# Replacements in a nanobody against a WGR domain-containing protein

The target is a WGR domain-containing protein from Burkholderiales.

Target sequence (possibly a single domain): MNITSANALSVGKYLLSPLIKLTESGQYAASVSVRSGRGSGTHDRIFRFTPFFATREEATLYALTQGRSFVRQAT

Starting nanobody, numbered sequentially along the chain: EVQLVESGGGLVQPGRSLTLSCAASGFTISQYFNGWYRQAPGKQRELVAAILEDFTNNADSVKGRFTISRDNAKNSIYLQMNSLRPEDTALYYCAAHDPVQRNYSYWGQGTQVTVSS

The predicted pose of the binder on its target:
Amino acid sequence: MNITSANALSVGKYLLSPLIKLTESGQYAASVSVRSGRGSGTHDRIFRFTPFFATREEATLYALTQGRSFVRQAT
Amino acid sequence: EVQLVESGGGLVQPGRSLTLSCAASGFTISQYFNGWYRQAPGKQRELVAAILEDFTNNADSVKGRFTISRDNAKNSIYLQMNSLRPEDTALYYCAAHDPVQRNYSYWGQGTQVTVSS
């Protein structure tokens, strides 16, 4: 899959949204929002990861890969 | 012995295409965070494209023109470079980064790509 840094990704019934933050050190911190449900019954969890990355692109790949791994283990 | 070896660089005219290859030995490349990076003279090394599992992401400067891929059977990653421009001239490196221990990485020696009339 070719992923842009701004795009959310659907994995089964889950929506994965990368949350990438530029830190004061100039490195990127990665989190992922994992959303499930439809309409008014949505549920959202945010996972924060400890590694830092030199680029937004790398942080995005890590966030999405970890989020997908979580979804697959939970199912 | 762990090794990454790039190949496929050369001198090409603007608008042409090249495919870079990176063969890994001594480890399974698909278990690592893989990327192509480039460094032009006088500039810092920059990410070109990255792959982890089946996800890819490209730097904005090459989106729509470059595609990273991996062939697990050949333990290799590739960079397809289309619509080459003079500003793509650089030494291109492949790297494999441990997705758990981010400071543990393997790097190739690089392959030169020169885009000139």

All structures and binding effects described here are computed, and none is measured.

## Round 1: N57Y

Q: What happens when Asn57, in the binder's CDR2 loop, becomes tyrosine?

A: N57Y is computed to be unfavorable, so the starting design stays. Asn57 lies against target Glu57 and Leu61 and hydrogen-bonds to the Glu57 backbone. The variant has no reliable modelled placement, so it is only an inference that the ring is too bulky here.

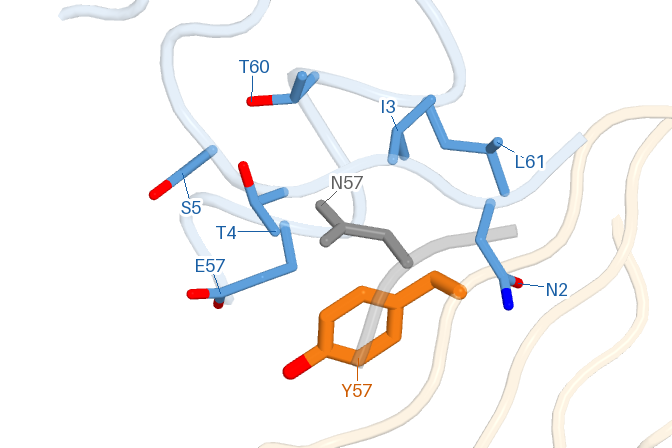
N57Y, with the old side chain in gray, the new one in orange and target residues, including Ile3, Glu57 and Leu61, in blue. Dashes in these pictures mark polar contacts in a single prediction; the discussion ignores those that don't recur across predictions.

## Round 2: N57H

Q: How does histidine fare at binder position 57?

A: The predicted effect of N57H is strongly negative, and Asn57 remains. Histidine can form hydrogen bonds, but its ring may not reproduce the amide's fit against the backbone of target Glu57. The modelled complex is too uncertain to confirm this.

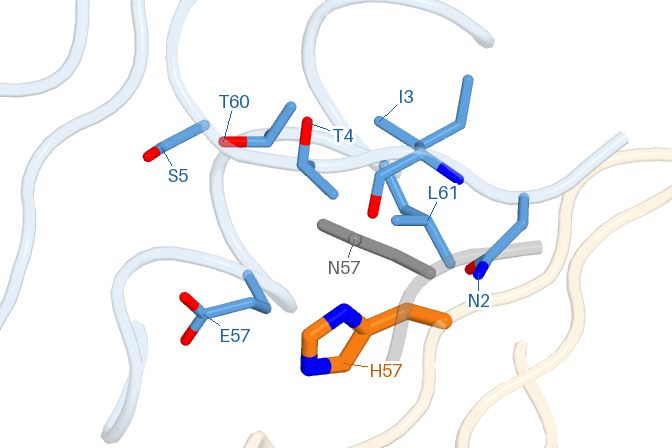
N57H with target residues including Ile3, Glu57, Thr60 and Leu61.

## Round 3: A50L

Q: What does leucine do in place of Ala50 in the binder's CDR2?

A: A50L has a negative predicted effect and is dropped. Alanine's methyl group only grazes target Leu61. There may be no room for a larger side chain, although the variant cannot be placed well enough to tell.

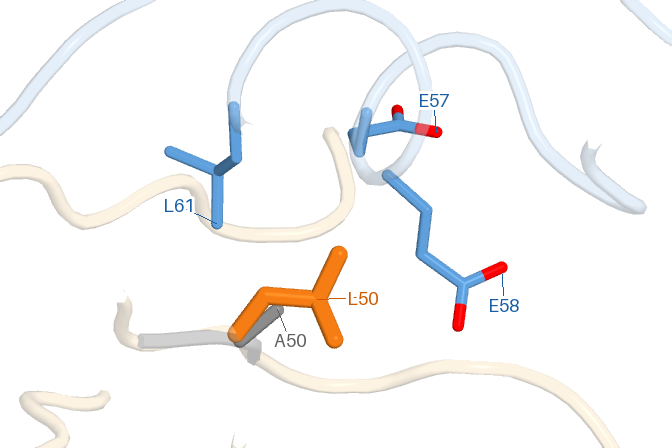
A50L laid onto the earlier design's pose, with target Glu57, Glu58 and Leu61.

## Round 4: F55L

Q: What follows when Phe55, in the binder's CDR2, becomes leucine?

A: F55L is computed to be favorable and gives the new best design so far. Phenylalanine touches target Met1, Ile3 and Leu9, as well as Leu64, Thr65 and Arg68 on the target's helix. Leucine keeps only the helix contacts, while Pro99 in the binder's CDR3 gains contact with target Tyr62. A smaller side chain that is still hydrophobic may let the binder settle better along the helix.

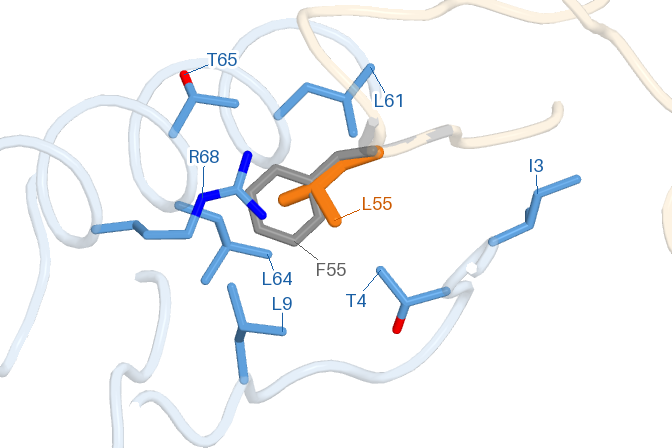
F55L with target residues including Ile3, Leu9, Leu64, Thr65 and Arg68.

## Round 5: N57Y

Q: With F55L carried forward, what does tyrosine do at binder position 57?

A: Here N57Y is computed to be strongly unfavorable, and it is discarded. Tyrosine still touches target Glu57 and Leu61 but lacks the hydrogen bond to the Glu57 backbone. Binder Phe33 also loses target Phe53, and binder Leu47 loses target Thr55 and Glu57. This suggests that the ring pushes neighboring parts of the interface apart.

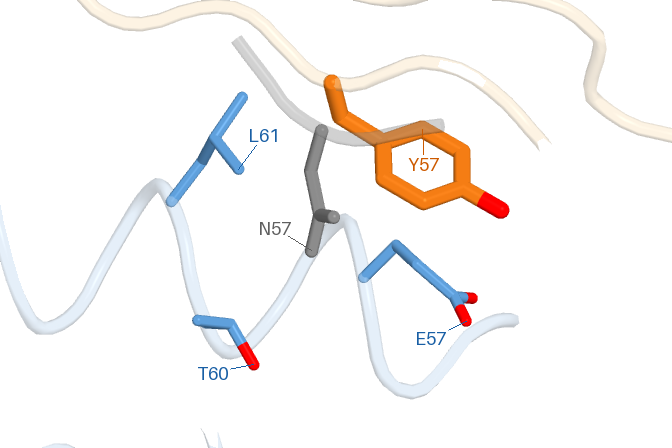
N57Y with target Glu57, Thr60 and Leu61.

## Round 6: N57H

Q: What about histidine at binder position 57 in the F55L design?

A: N57H has a strongly negative predicted effect, so Asn57 stays. Histidine rests against target Glu57, without the backbone hydrogen bond or the contact with target Leu61, and binder Leu47 loses target Glu58. Binder Leu55 and Arg102 gain target Leu9 and Phe53, respectively, which apparently does not compensate.

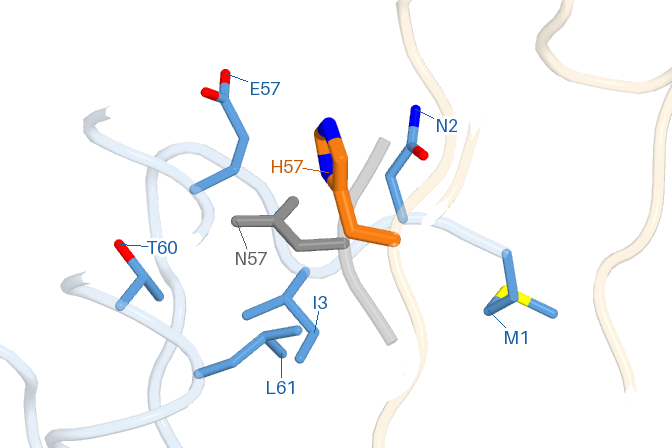
N57H with target residues including Met1, Ile3, Glu57 and Leu61.

## Round 7: A50S

Q: How does the design respond to serine in place of binder Ala50?

A: The predicted effect of A50S is strongly negative, and alanine is retained. Ala50 makes only light contact with target Glu58 and Leu61, and the variant yields no dependable binding geometry. Burying a hydroxyl without a partner could be costly. Together with A50L, this suggests that the position needs to be both small and nonpolar.

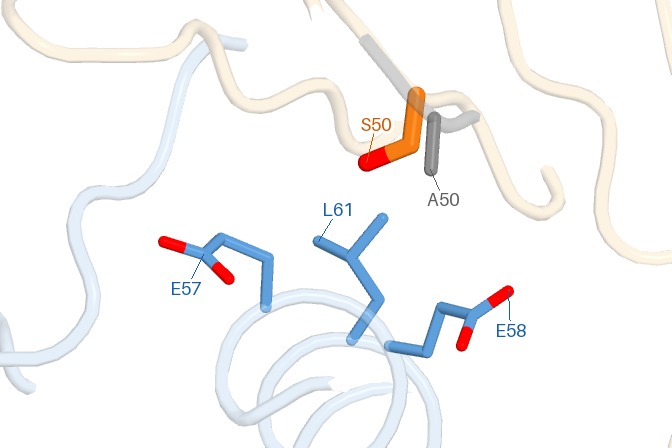
A50S with target Glu57, Glu58 and Leu61.

## Round 8: F33I

Q: What happens when Phe33, in the binder's CDR1, becomes isoleucine?

A: The predicted effect of F33I is positive, and it joins F55L in the best design so far. Both side chains touch target Phe53 and Glu58, but isoleucine trades target Leu61 for Tyr62. Elsewhere, binder Leu55 loses target Arg68. The compact, branched side chain may fit between the target's aromatic residues better than another ring does.

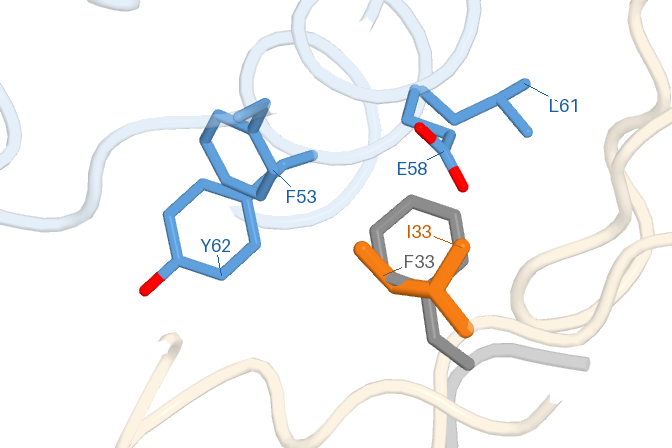
F33I with target Phe53, Glu58, Leu61 and Tyr62.

## Round 9: N57Y

Q: With Ile33 and Leu55 in the binder, how does tyrosine fare at position 57?

A: N57Y is computed to be unfavorable and is not kept. Asn57 now nestles against target Ile3, Glu57 and Leu61 and still hydrogen-bonds to the Glu57 backbone. Tyrosine retains only a contact with Glu57, without that bond, and binder Leu47 loses target Glu58. The short amide again seems the better fit.

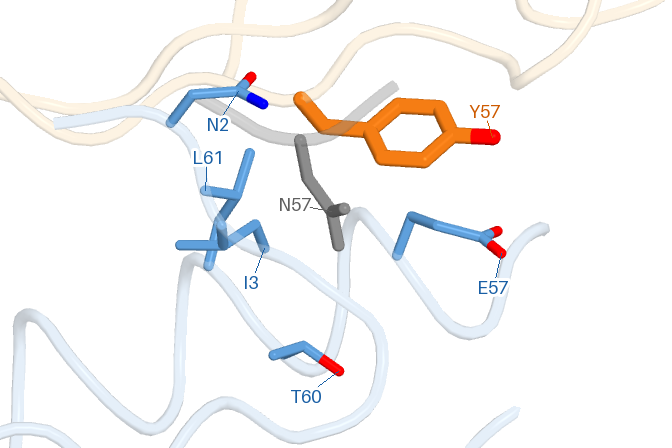
N57Y with target Asn2, Ile3, Glu57, Thr60 and Leu61.

## Round 10: H97I

Q: What does isoleucine do in place of His97 in the binder's CDR3?

A: H97I is computed to be about neutral, so the best design so far keeps His97. Histidine hydrogen-bonds to target Glu58, whereas the nonpolar isoleucine only brushes it. Binder Leu47 also loses contact with that glutamate. The contacts do not explain why these losses cost so little.

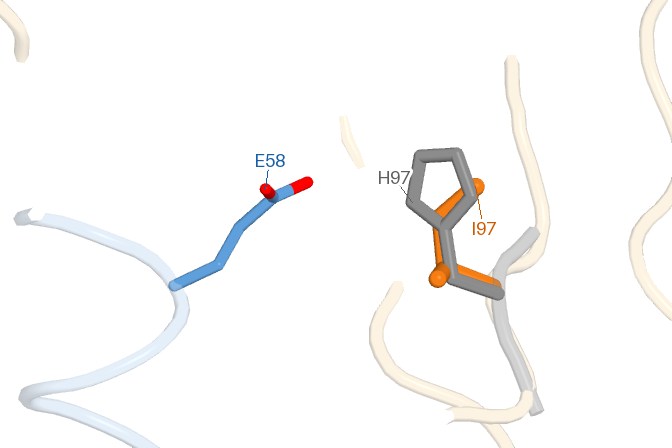
H97I with target Glu58.

## Round 11: N57H

Q: How does histidine at binder position 57 behave alongside F33I and F55L?

A: For N57H the predicted effect is negative, and Asn57 remains. Histidine still touches target Glu57, but its hydrogen bond goes to the backbone of target Ile3, and contact with target Leu61 disappears. Binder Leu47 loses target Glu58. New hydrogen bonds link the backbone of binder Asn58 to target Asn2, and binder Asn103 to target Gln27, yet they seem to be worth less than asparagine's original fit.

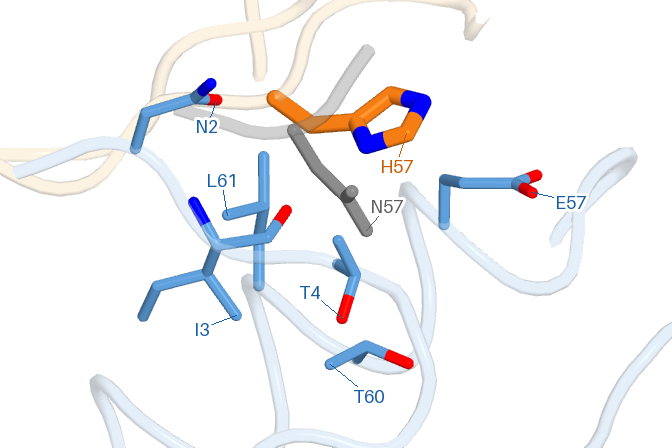
N57H with target residues including Asn2, Ile3, Glu57 and Leu61.

## Round 12: L52P

Q: What follows when Leu52, in the binder's CDR2, becomes proline?

A: L52P is computed to be highly unfavorable and is dropped. Leucine lies across target Leu61, Tyr62 and Thr65. The variant sits differently on the target, with proline meeting target Leu9, Pro18 and Leu64. Proline restricts the backbone and lacks an amide hydrogen, so it may reshape CDR2.

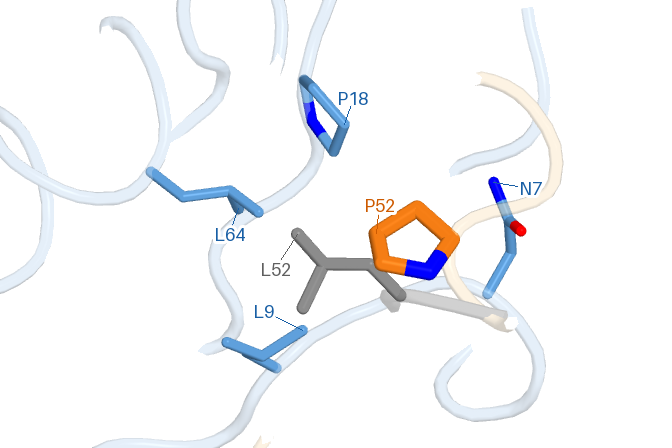
L52P with the old binder laid onto the new pose, showing target Asn7, Leu9, Pro18 and Leu64.

## Round 13: L55I

Q: What happens when binder Leu55 becomes its isomer, isoleucine?

A: The predicted effect of L55I is strongly negative, so Leu55 stays. In the best design so far, leucine touches target Met1, Leu64 and Thr65. Isoleucine gives up Met1 and adds target Leu61 and Arg68. Binder Asp54 and Thr56 lose their backbone hydrogen bonds with target Met1, and binder Leu47 loses target Glu58. Branching next to the backbone may disturb the pairing of CDR2 with the start of the target chain.

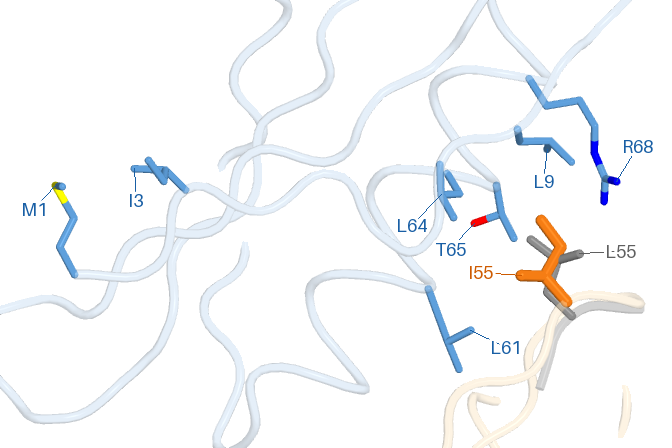
L55I with target residues including Met1, Leu61, Leu64, Thr65 and Arg68.

## Round 14: L52Y

Q: How does tyrosine fare in place of binder Leu52?

A: L52Y is computed to be unfavorable and is set aside. Like leucine, tyrosine touches target Leu61, Tyr62 and Thr65, but binder Leu55 loses its contact with Thr65. The larger ring finds no new partner and may fit the helix surface less closely.

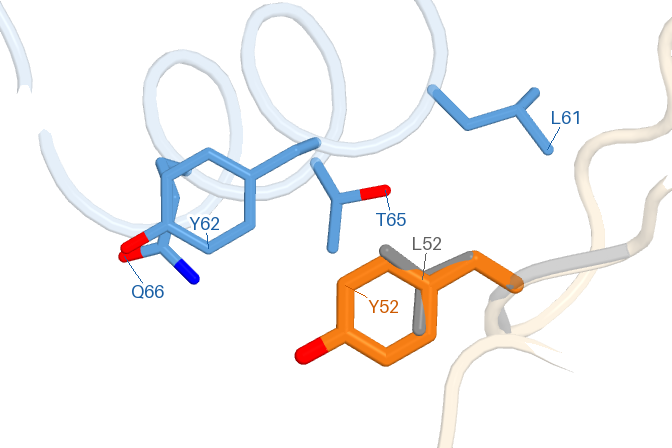
L52Y with target Leu61, Tyr62, Thr65 and Gln66.

## Round 15: I51W

Q: What does tryptophan do in place of Ile51 in the binder's CDR2?

A: I51W has a strongly negative predicted effect, and Ile51 is retained. Isoleucine hardly reaches target Leu61, and the variant's placement is too uncertain to interpret. This position usually faces into a nanobody's own fold, where a bulky indole could distort the support for CDR2.

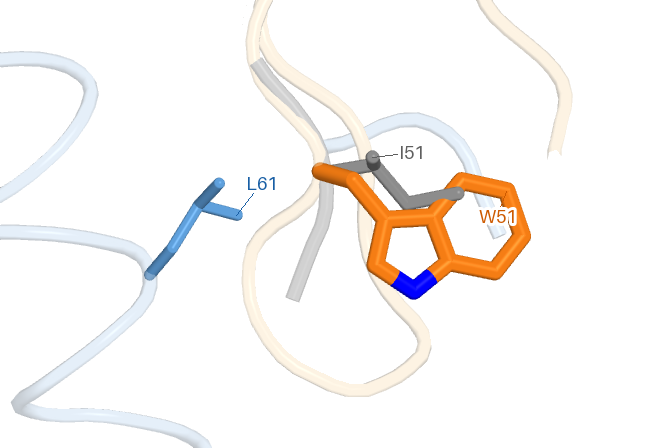
I51W laid onto the earlier design's pose, with target Leu61.

## Round 16: L55A

Q: How does the design respond to alanine at binder position 55?

A: L55A is computed to be strongly unfavorable and is discarded. No trustworthy model of the complex emerges. A methyl group is probably too short to cover the surface that leucine buries on target Met1, Leu64 and Thr65.

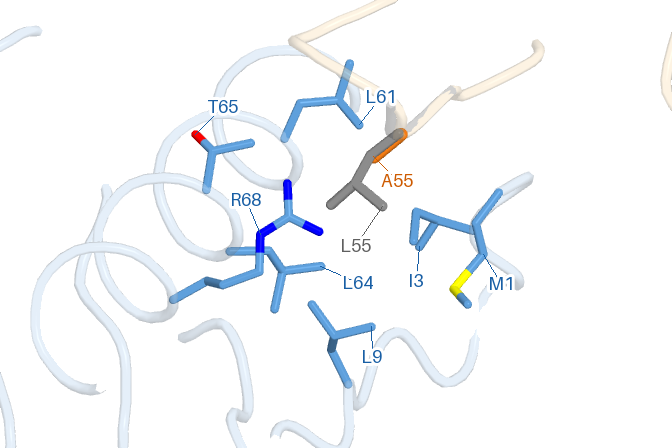
L55A laid onto the earlier design's pose, with target residues including Met1, Leu64 and Thr65.

## Round 17: L52F

Q: What happens with phenylalanine at binder position 52?

A: The predicted effect of L52F is negative, so Leu52 remains. Both side chains touch target Leu61, Tyr62 and Thr65, and the contacts alone do not explain the difference. Since tyrosine also fares worse, the flat ring is a likelier problem than tyrosine's hydroxyl.

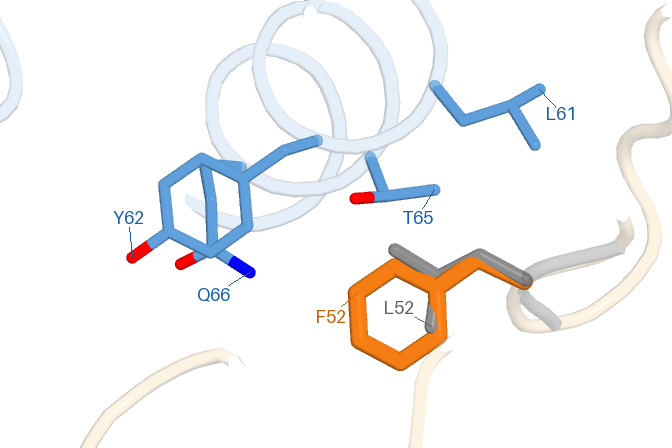
L52F with target Leu61, Tyr62, Thr65 and Gln66.

## Round 18: I51V

Q: What follows when binder Ile51 becomes valine?

A: I51V leaves predicted binding essentially unchanged, and Ile51 stays. Either residue only skims target Leu61. Valine preserves the branched, hydrophobic character, which may be enough to support the loop.

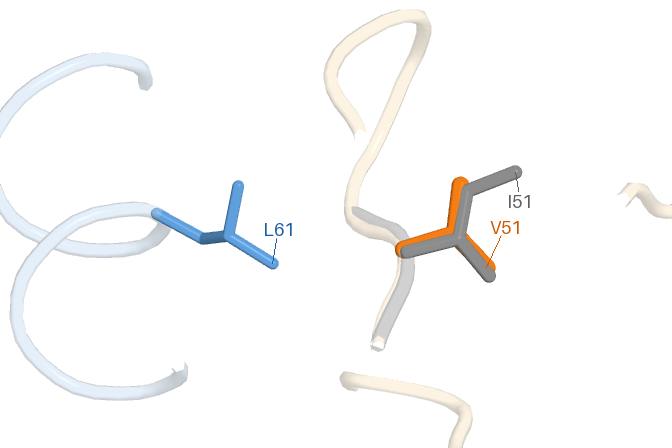
I51V with target Leu61.

## The resulting design: F33I and F55L

The best design overall carries F33I and F55L. Their combined predicted effect is strongly positive relative to the start, and the interface is modelled with moderate confidence.

Final sequence: EVQLVESGGGLVQPGRSLTLSCAASGFTISQYINGWYRQAPGKQRELVAAILEDLTNNADSVKGRFTISRDNAKNSIYLQMNSLRPEDTALYYCAAHDPVQRNYSYWGQGTQVTVSS

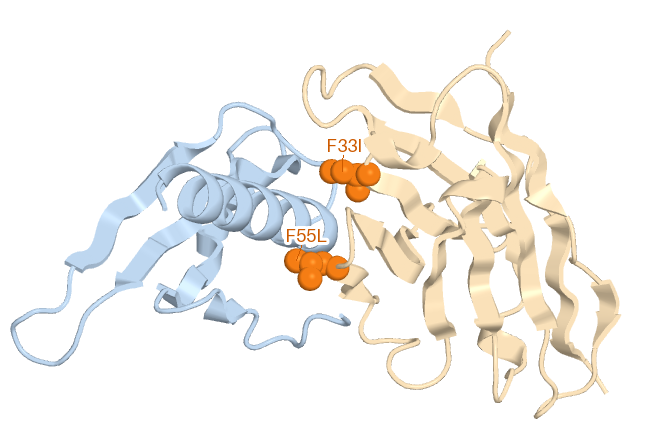
The whole final complex, with the target in pale blue, the binder in pale orange and the side chains changed by F33I and F55L as orange spheres.

## What this target wants from a binder

The predictions favor medium-sized aliphatic side chains against the target helix from Glu58 to Thr65. Binder Ile33, Leu52 and Leu55 each do better than phenylalanine at the same position. Shape matters as well as size, since neither isoleucine nor alanine substitutes for Leu55. Binder Leu47 and Pro99 extend the contact surface.

Among polar contacts, the predictions consistently favor binder Asn57, whose short amide bonds to the backbone of target Glu57. They also appear to favor keeping the backbones of binder Asp54 and Thr56 paired with the start of the target chain. In the model, binder Glu53 and Asp54 form salt bridges with target Arg68, while binder Tyr37 and Arg102 hydrogen-bond to target Glu58 and Gln27, respectively, though no replacement tests these residues directly.

The predictions argue against tyrosine or histidine at binder position 57, proline or an aromatic ring at 52, leucine or serine in place of Ala50, and tryptophan at 51. Valine at 51 and isoleucine at 97 are tolerated, with no computed gain.